Redesigning a small helical binder against a glutamine amidotransferase domain

The target was a glutamine amidotransferase domain-containing protein from Microbacteriaceae, and the sequence shown may be only one domain of it. The binder was a minibinder of 67 residues.

Target sequence: MSSYFSFHKDYFDNNGDQGNLSVLNYFLSQQSVLFDEVTDPESADFVIVGDASRAALREYGTELLALAPALQKRHSAGLATLIIGSSYEFLASQVSWLETPKLGPITSEFRTVDTLDAGPIVGYRNSSLLNLDFVRNGDFVGTTLFGPILAKNPTLLDQMLLACGGSSADWKPQMLDWVETIRESIST

Starting binder sequence: MSLIEAIREALYELVDEDPDATAQELRDLASEVIDESGVDEEVEDERPFLIEAAVEAAVTYRARRRR

A model of the two together, with the target as the first chain:
Amino acid sequence: MSSYFSFHKDYFDNNGDQGNLSVLNYFLSQQSVLFDEVTDPESADFVIVGDASRAALREYGTELLALAPALQKRHSAGLATLIIGSSYEFLASQVSWLETPKLGPITSEFRTVDTLDAGPIVGYRNSSLLNLDFVRNGDFVGTTLFGPILAKNPTLLDQMLLACGGSSADWKPQMLDWVETIRESIST
Amino acid sequence: MSLIEAIREALYELVDEDPDATAQELRDLASEVIDESGVDEEVEDERPFLIEAAVEAAVTYRARRRR
């Protein structure tokens, strides 16, 4: 039995970021691990705050800041969390427990981030951050790389599955071919 | 043309016609393409992953066009 919390999933899905939950649930269900939504972000095994439009941040930004103490506890403990894109930029600009962003002109481009723990992480960003494309403390992840990032980064997906009480995914050859096709699509 | 490429092309067309299409509208179209593909039984177990992979390509395409 595993649980997740998703902050306003209808609005914080600007670039399909809730697909990260669908991918996790797919593999957890294959492993007979139930993955149920809960309303308490402190007790959830996985927390996601997806990318949001400017309008969604204006509407729900104060409520997101009200969540910051719970997110800080998760960050300190390295608990499985994924904060994506504009939501990550917003929180990093508001709280002291995240690394201070360096801002510049908005760029829209493909990035590969070399990591010690998960190897190369690939994704696409549309962000004013000059730094902090992929930052983690344990399994707490903040990233500018939007969308269903777990669908194209198998090593990171396996780590998140382990954090949710699962095991490494059983990657079928067809699924790896799909990953390669998507990686090629985003890198050009 | 492979199934994921067919889905991707359909989603690109939707993005071109309606840049404000929601992620859920993209998922719904991807699901429709799978249903009409003639190979939906072969990918049934992997369907959620296939949909989200195709959506990732589509939202990246949209972001690239807007820069």

Every structure and every outcome described here was computed by a structure prediction model; nothing was measured at the bench, so whether any of these designs really binds is unknown.

The site on the target was built mostly from helices. One stretch ran from Asp17 to Gln30 and included Val23, Tyr26 and Phe27; another, near the end of the chain, ran from Gln174 to Ser187 and included Trp178 and Ile182. Around them lay Ala151 and Lys152, the loop residues Asp13 to Gly16 and Phe146 to Pro148, and strand residues such as Ser108 and Tyr124. The patch was therefore mixed: greasy and aromatic in the middle, with polar and charged groups around it.

The binder met this site mainly with its long third helix. In the starting model, Phe49 sat among Val23, Phe27, Trp171 and Trp178 of the target, while Ile4 from helix 1 and Arg27 from helix 2 added contacts on either side. This design was the first template.

1. The first variant carried the mutation Glu52 to Trp, in helix 3, and was predicted to bind much more weakly, so the template stayed. Glu52 had lain against the target's Gly19, Ser22, Val23 and Pro148. Trp52 kept all of these but Ser22 and added Ala151. Elsewhere, Arg27 lost its hydrogen bond to the backbone of Gly16, and Asp45 and Pro48 lost their contacts with Tyr26. The likely reason is size: the large ring seems to have fitted only at its neighbours' expense.

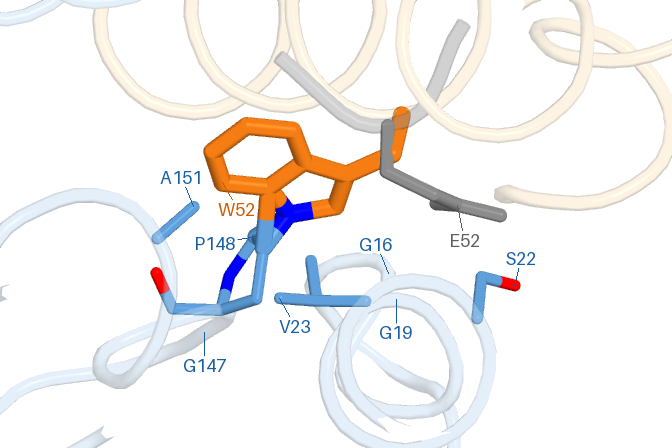
Glu52 to Trp, with the old side chain in gray, the new one in orange and target residues including Gly19, Val23, Pro148 and Ala151 in blue. Here and below, any dashes link polar atoms that lie close in one sampled model; only those that persist from model to model count as bonds in the text.

2. Next came Ala23 to Ser, in helix 2, and the modelled interface was essentially unchanged; the template stayed. Ala23 had made only slight contact with the target's Asp13 and Gly16. The Ser23 side chain formed hydrogen bonds to the backbone of both, and Glu52 gained one to Ser22. The contacts alone would have suggested a gain, and they do not explain why none was predicted.

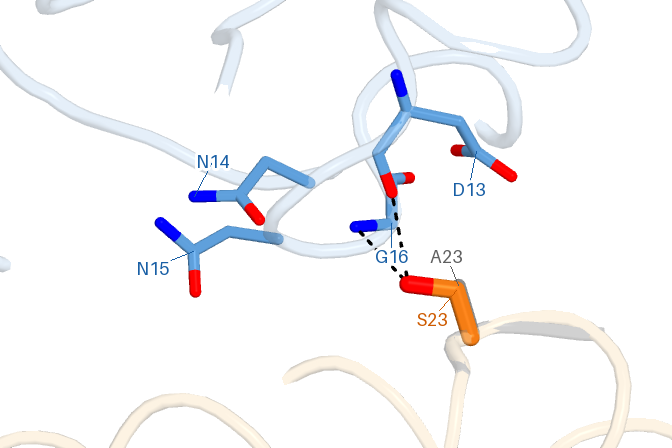
Ala23 to Ser, shown with Asp13, Asn14, Asn15 and Gly16 of the target.

3. With Arg27 to Tyr, also in helix 2, the modelled interface deteriorated badly, and the mutation was dropped. Arg27 had formed a salt bridge with the target's Asp13 and a hydrogen bond to the backbone of Gly16. Tyr27 made neither, and only grazed Gly16, Gln18 and Gly19. Tyrosine carries no positive charge to pair with Asp13, which probably accounts for much of the loss.

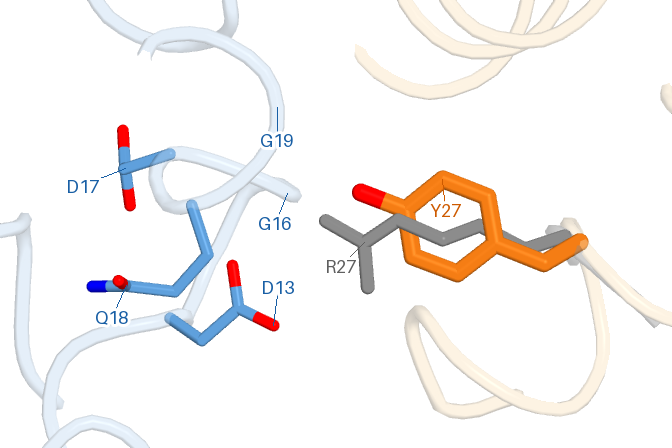
Arg27 to Tyr, shown with target residues including Asp13, Gly16 and Gly19.

4. Glu5 to Asp, in helix 1, was expected neither to help nor to hurt, and the template was kept. Both side chains touched the target's Thr181 only lightly. Nearby, Arg8 exchanged its hydrogen bond to Ser185 for contact with Thr181. Since the mutation kept the negative charge and shortened a side chain that did little at the interface, a neutral result is unsurprising.

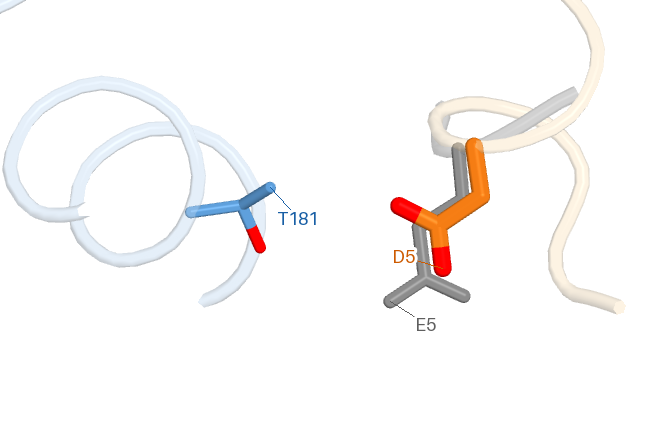
Glu5 to Asp, shown with Thr181 of the target.

5. Glu52 to Arg returned to the position of the first variant, and was predicted to diminish binding, though less severely than Trp had. The template stayed. Arg52 touched Gly19, Val23, Pro148 and Ala151, the same set as Trp52. The same contacts were lost elsewhere too: Arg27 with the Gly16 backbone, and Asp45 and Pro48 with Tyr26. Arginine is also larger than glutamate, so crowding remains a reasonable inference.

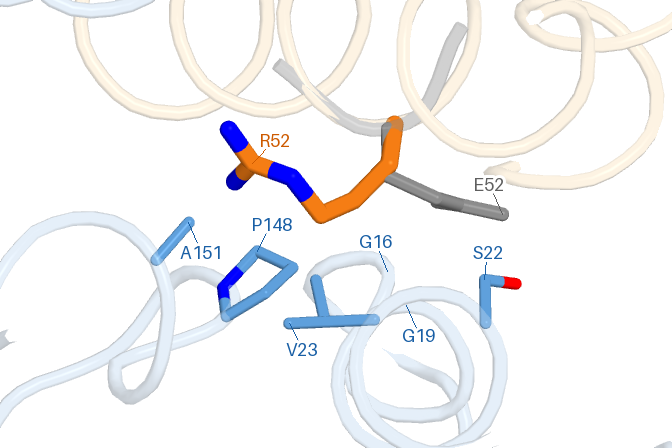
Glu52 to Arg, shown with target residues including Gly19, Ser22, Val23, Pro148 and Ala151.

6. Val55 to Phe, in helix 3, was predicted to bind worse, and it was not carried forward. Val55 had only brushed Gly16 of the target, whereas Phe55 lay against Asn15, Gly16 and Pro148. Against that gain, the salt bridge from Arg27 to Asp13 disappeared, as did the contacts of Glu52 with Pro148 and Ala53 with Ile182. The bulkier ring may have disturbed neighbours that mattered more than its own new contacts.

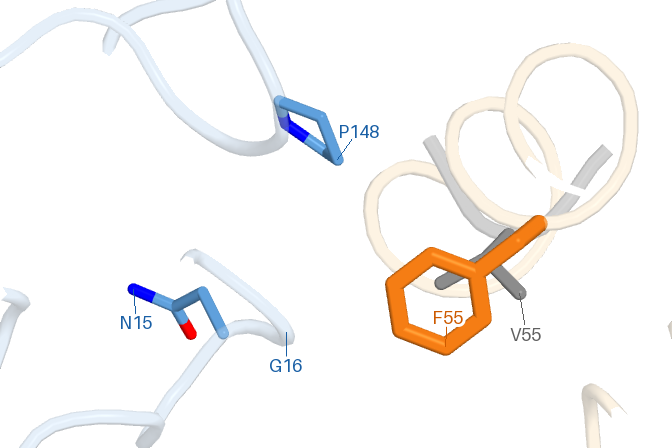
Val55 to Phe, shown with Asn15, Gly16 and Pro148 of the target.

7. Asp45 to Pro, near the start of helix 3, left predicted binding about where it was, so the template did not change. The backbone of Asp45 had made a hydrogen bond to the target's Tyr26. Pro45 lost that bond and touched Tyr26 and Gln30 only lightly, while Val43 lost its contact with Trp178. Apparently this edge of the interface could give up those contacts at little cost.

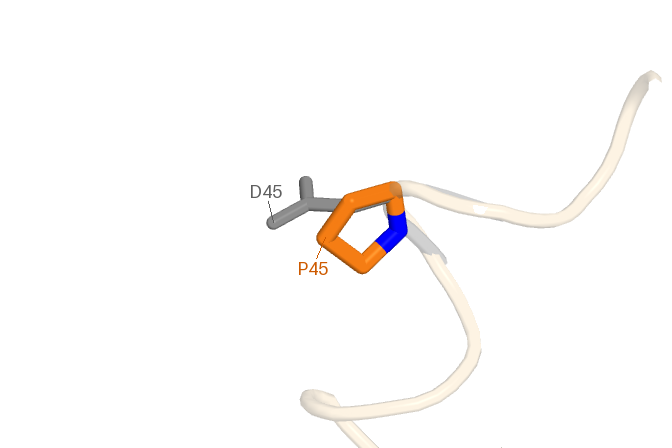
Asp45 to Pro, where no target residue is close enough to be drawn.

8. Leu50 to Ala, in helix 3, was expected to hurt, and the template stayed. Both residues lay against Trp178 of the target, but alanine offers much less greasy surface to that large aromatic ring, which is the probable cause. The surroundings shifted as well: Ile4 lost Ile182, Val43 lost Trp178, and Glu46 traded Lys172 for Gln174 and a hydrogen bond to Trp178.

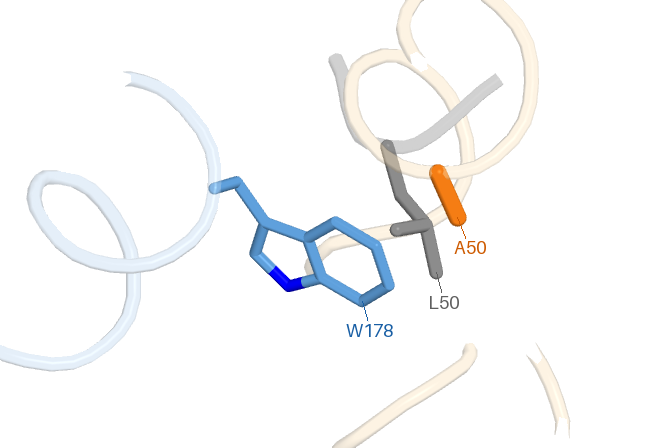
Leu50 to Ala, shown with Trp178 of the target.

9. Arg67 to Thr, at the last residue of the binder, was predicted to bind about equally well, and it was not adopted. Arg67 had made hydrogen bonds to the backbone of Ser108 and to Tyr124. Thr67 lost both and kept only its contact with Ser108. A chain end is often mobile, so these bonds may have been worth little in the first place.

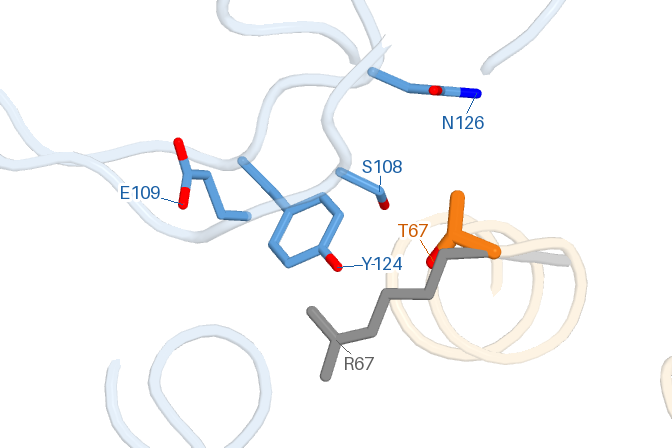
Arg67 to Thr, shown with Ser108, Glu109, Tyr124 and Asn126 of the target.

10. Glu52 to Tyr was the third mutation tried at this position, and the variant was predicted to bind more weakly than the template, which stayed. Tyr52 reached Gly19, Val23, Pro148 and Ala151 but not Ser22. Once more Arg27 lost the Gly16 backbone, and Asp45 and Pro48 lost Tyr26. Trp, Arg and Tyr differ in charge and polarity but are all larger than glutamate, which makes size the simplest shared explanation.

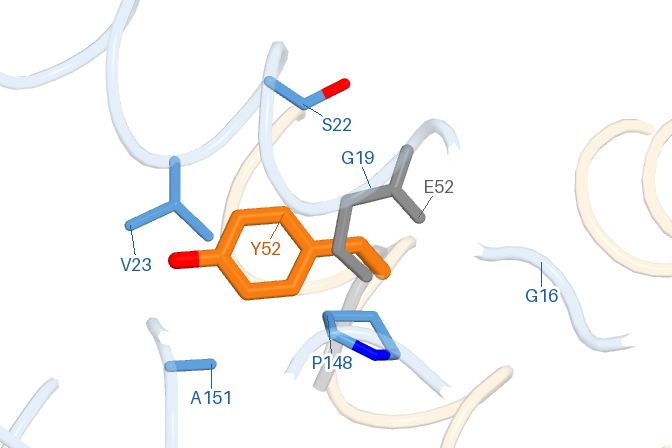
Glu52 to Tyr, shown with target residues including Gly19, Ser22, Val23, Pro148 and Ala151.

11. With Glu46 to Gln, in helix 3, the modelled interface improved, and this variant became the new template. Glu46 had formed a salt bridge with the target's Lys172 and touched Met175 and Trp178. Gln46 gave up Lys172, kept the other two and gained a hydrogen bond to Gln174. The two side chains are nearly the same size, so the change is chiefly one of charge; a neutral polar group may suit this partly greasy spot better.

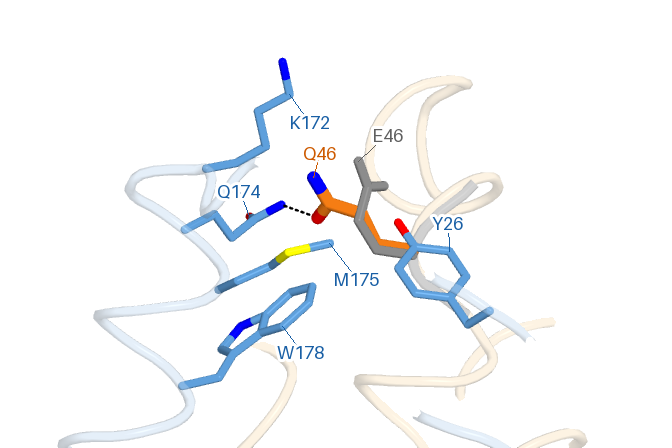
Glu46 to Gln, shown with Tyr26, Lys172, Gln174, Met175 and Trp178 of the target.

12. Ile4 to Asn, in helix 1, was tested on the template carrying Gln46, and was predicted to bind far worse. The template stayed. Ile4 had lain against the target's Trp178, Thr181 and Ile182, while Asn4 held on to Trp178 alone. Arg8 also lost its hydrogen bond to Ser185, and Arg62 its bond to Asn15. A polar side chain is a poor replacement for a greasy one beside Trp178 and Ile182, which probably explains much of the drop.

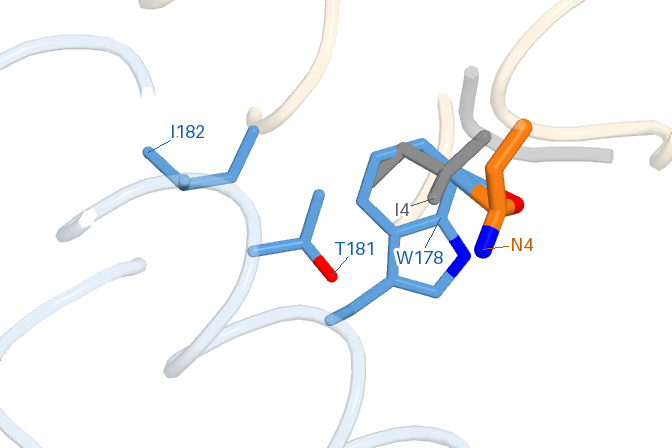
Ile4 to Asn, shown with Trp178, Thr181 and Ile182 of the target.

13. Ala53 to Leu, in the middle of helix 3, was predicted to boost binding, and it joined Gln46 in the new template. Ala53 had barely reached Ile182. Leu53 touched Ala151, Lys152, Trp178, Val179 and Ile182, and Ala57 gained contact with Ile182, at the price of Phe49's contact with Trp178. The larger greasy side chain seems to have covered nonpolar surface that alanine left open.

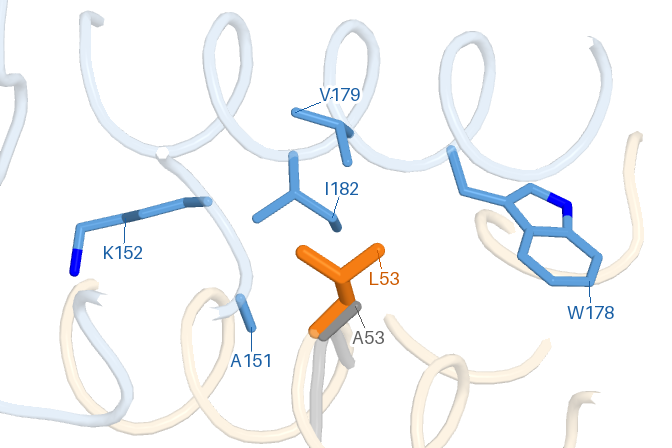
Ala53 to Leu, shown with Ala151, Lys152, Trp178, Val179 and Ile182 of the target.

14. Gln46 to Trp was predicted to weaken binding, so the template kept Gln46 and Leu53. Trp46 touched Phe27, Asp170, Trp171, Met175 and Trp178, but the hydrogen bond to Gln174 was gone. Phe49 also lost Tyr26 and Met175, and Glu52 lost its hydrogen bond to Ser22. The wide ring gained contacts of its own, yet probably crowded its neighbours.

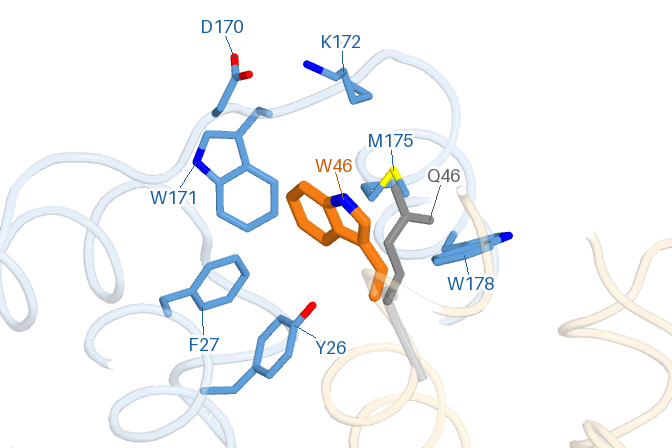
Gln46 to Trp, shown with target residues including Phe27, Asp170, Trp171, Met175 and Trp178.

15. In the next variant, Leu53 to Phe, the modelled interface deteriorated sharply, and the template stayed. Phe53 still touched Ala151, Trp178, Val179 and Ile182, losing only Lys152. The larger changes lay elsewhere: Ile4 lost Thr181 and Ile182, and Val43 lost Trp178, although Asp45 gained a salt bridge with Lys172. The space that took leucine was perhaps too tight for an aromatic ring.

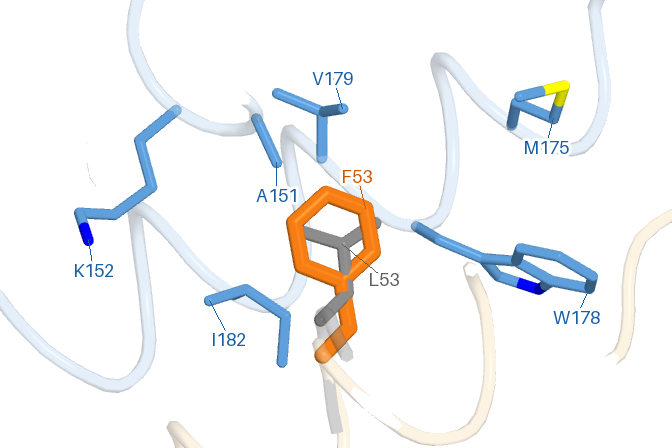
Leu53 to Phe, shown with target residues including Ala151, Lys152, Trp178, Val179 and Ile182.

16. Arg27 to Tyr was tried again, now beside Gln46 and Leu53, and was once more predicted to bind worse; the template was kept. The salt bridge with Asp13 and the hydrogen bond to the Gly16 backbone both vanished, leaving Tyr27 with slight contact to Gly19. Arg62 also lost its hydrogen bonds to Asn15 and the Asn14 backbone. As before, the missing positive charge is the plainest explanation.

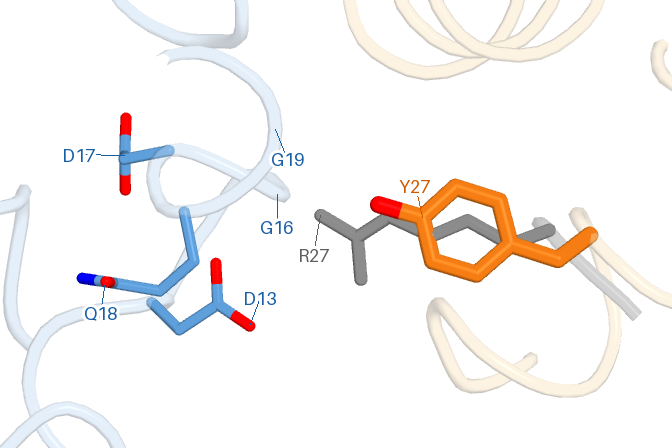
Arg27 to Tyr on the later template, shown with target residues including Asp13, Gly16 and Gly19.

The best design was therefore the start with two mutations, Glu46 to Gln and Ala53 to Leu. It was predicted to bind far better than the starting design, and the model placed the complex with confidence.

Final binder sequence: MSLIEAIREALYELVDEDPDATAQELRDLASEVIDESGVDEEVEDQRPFLIELAVEAAVTYRARRRR

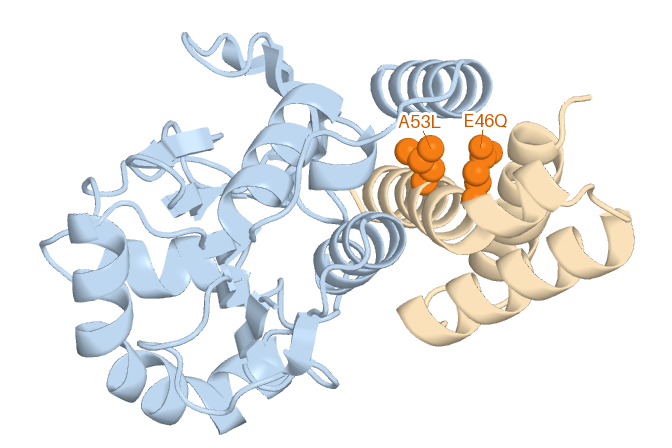
The whole final complex, with the target in pale blue, the binder in pale orange and the side chains that differ from the start as orange spheres.

What does this target want from a binder? The predictions favor greasy side chains facing Trp178 and Ile182 of the target. Isoleucine at position 4 and leucine at position 50 each outperformed the one replacement tried, a polar asparagine and a small alanine. At position 53 leucine was favored over both alanine and phenylalanine, so that spot seems to reward filling, but only up to a point.

Around this greasy center, polarity and charge mattered. Position 27, facing Asp13 and Gly16, favored a positively charged arginine over tyrosine on two different templates. Position 46, near Gln174, Met175 and Trp178, favored neutral, polar glutamine over both glutamate and tryptophan.

The predictions advise against bulk at position 52, where glutamate outperformed tryptophan, arginine and tyrosine, and at position 55, where valine outperformed phenylalanine. In both places the larger side chain found contacts of its own while neighbours lost theirs. That warns against judging a mutation by its new contacts alone. Because those neighbours shifted too, crowding remains an inference.

Positions 5, 23, 45 and 67 tolerated the single change tried at each, with little predicted effect, so they look like places of lower priority. A new design for this site would do well, on these predictions, to settle the greasy contacts with Trp178 and Ile182 and the charge facing Asp13 first, and to add bulk elsewhere only with caution.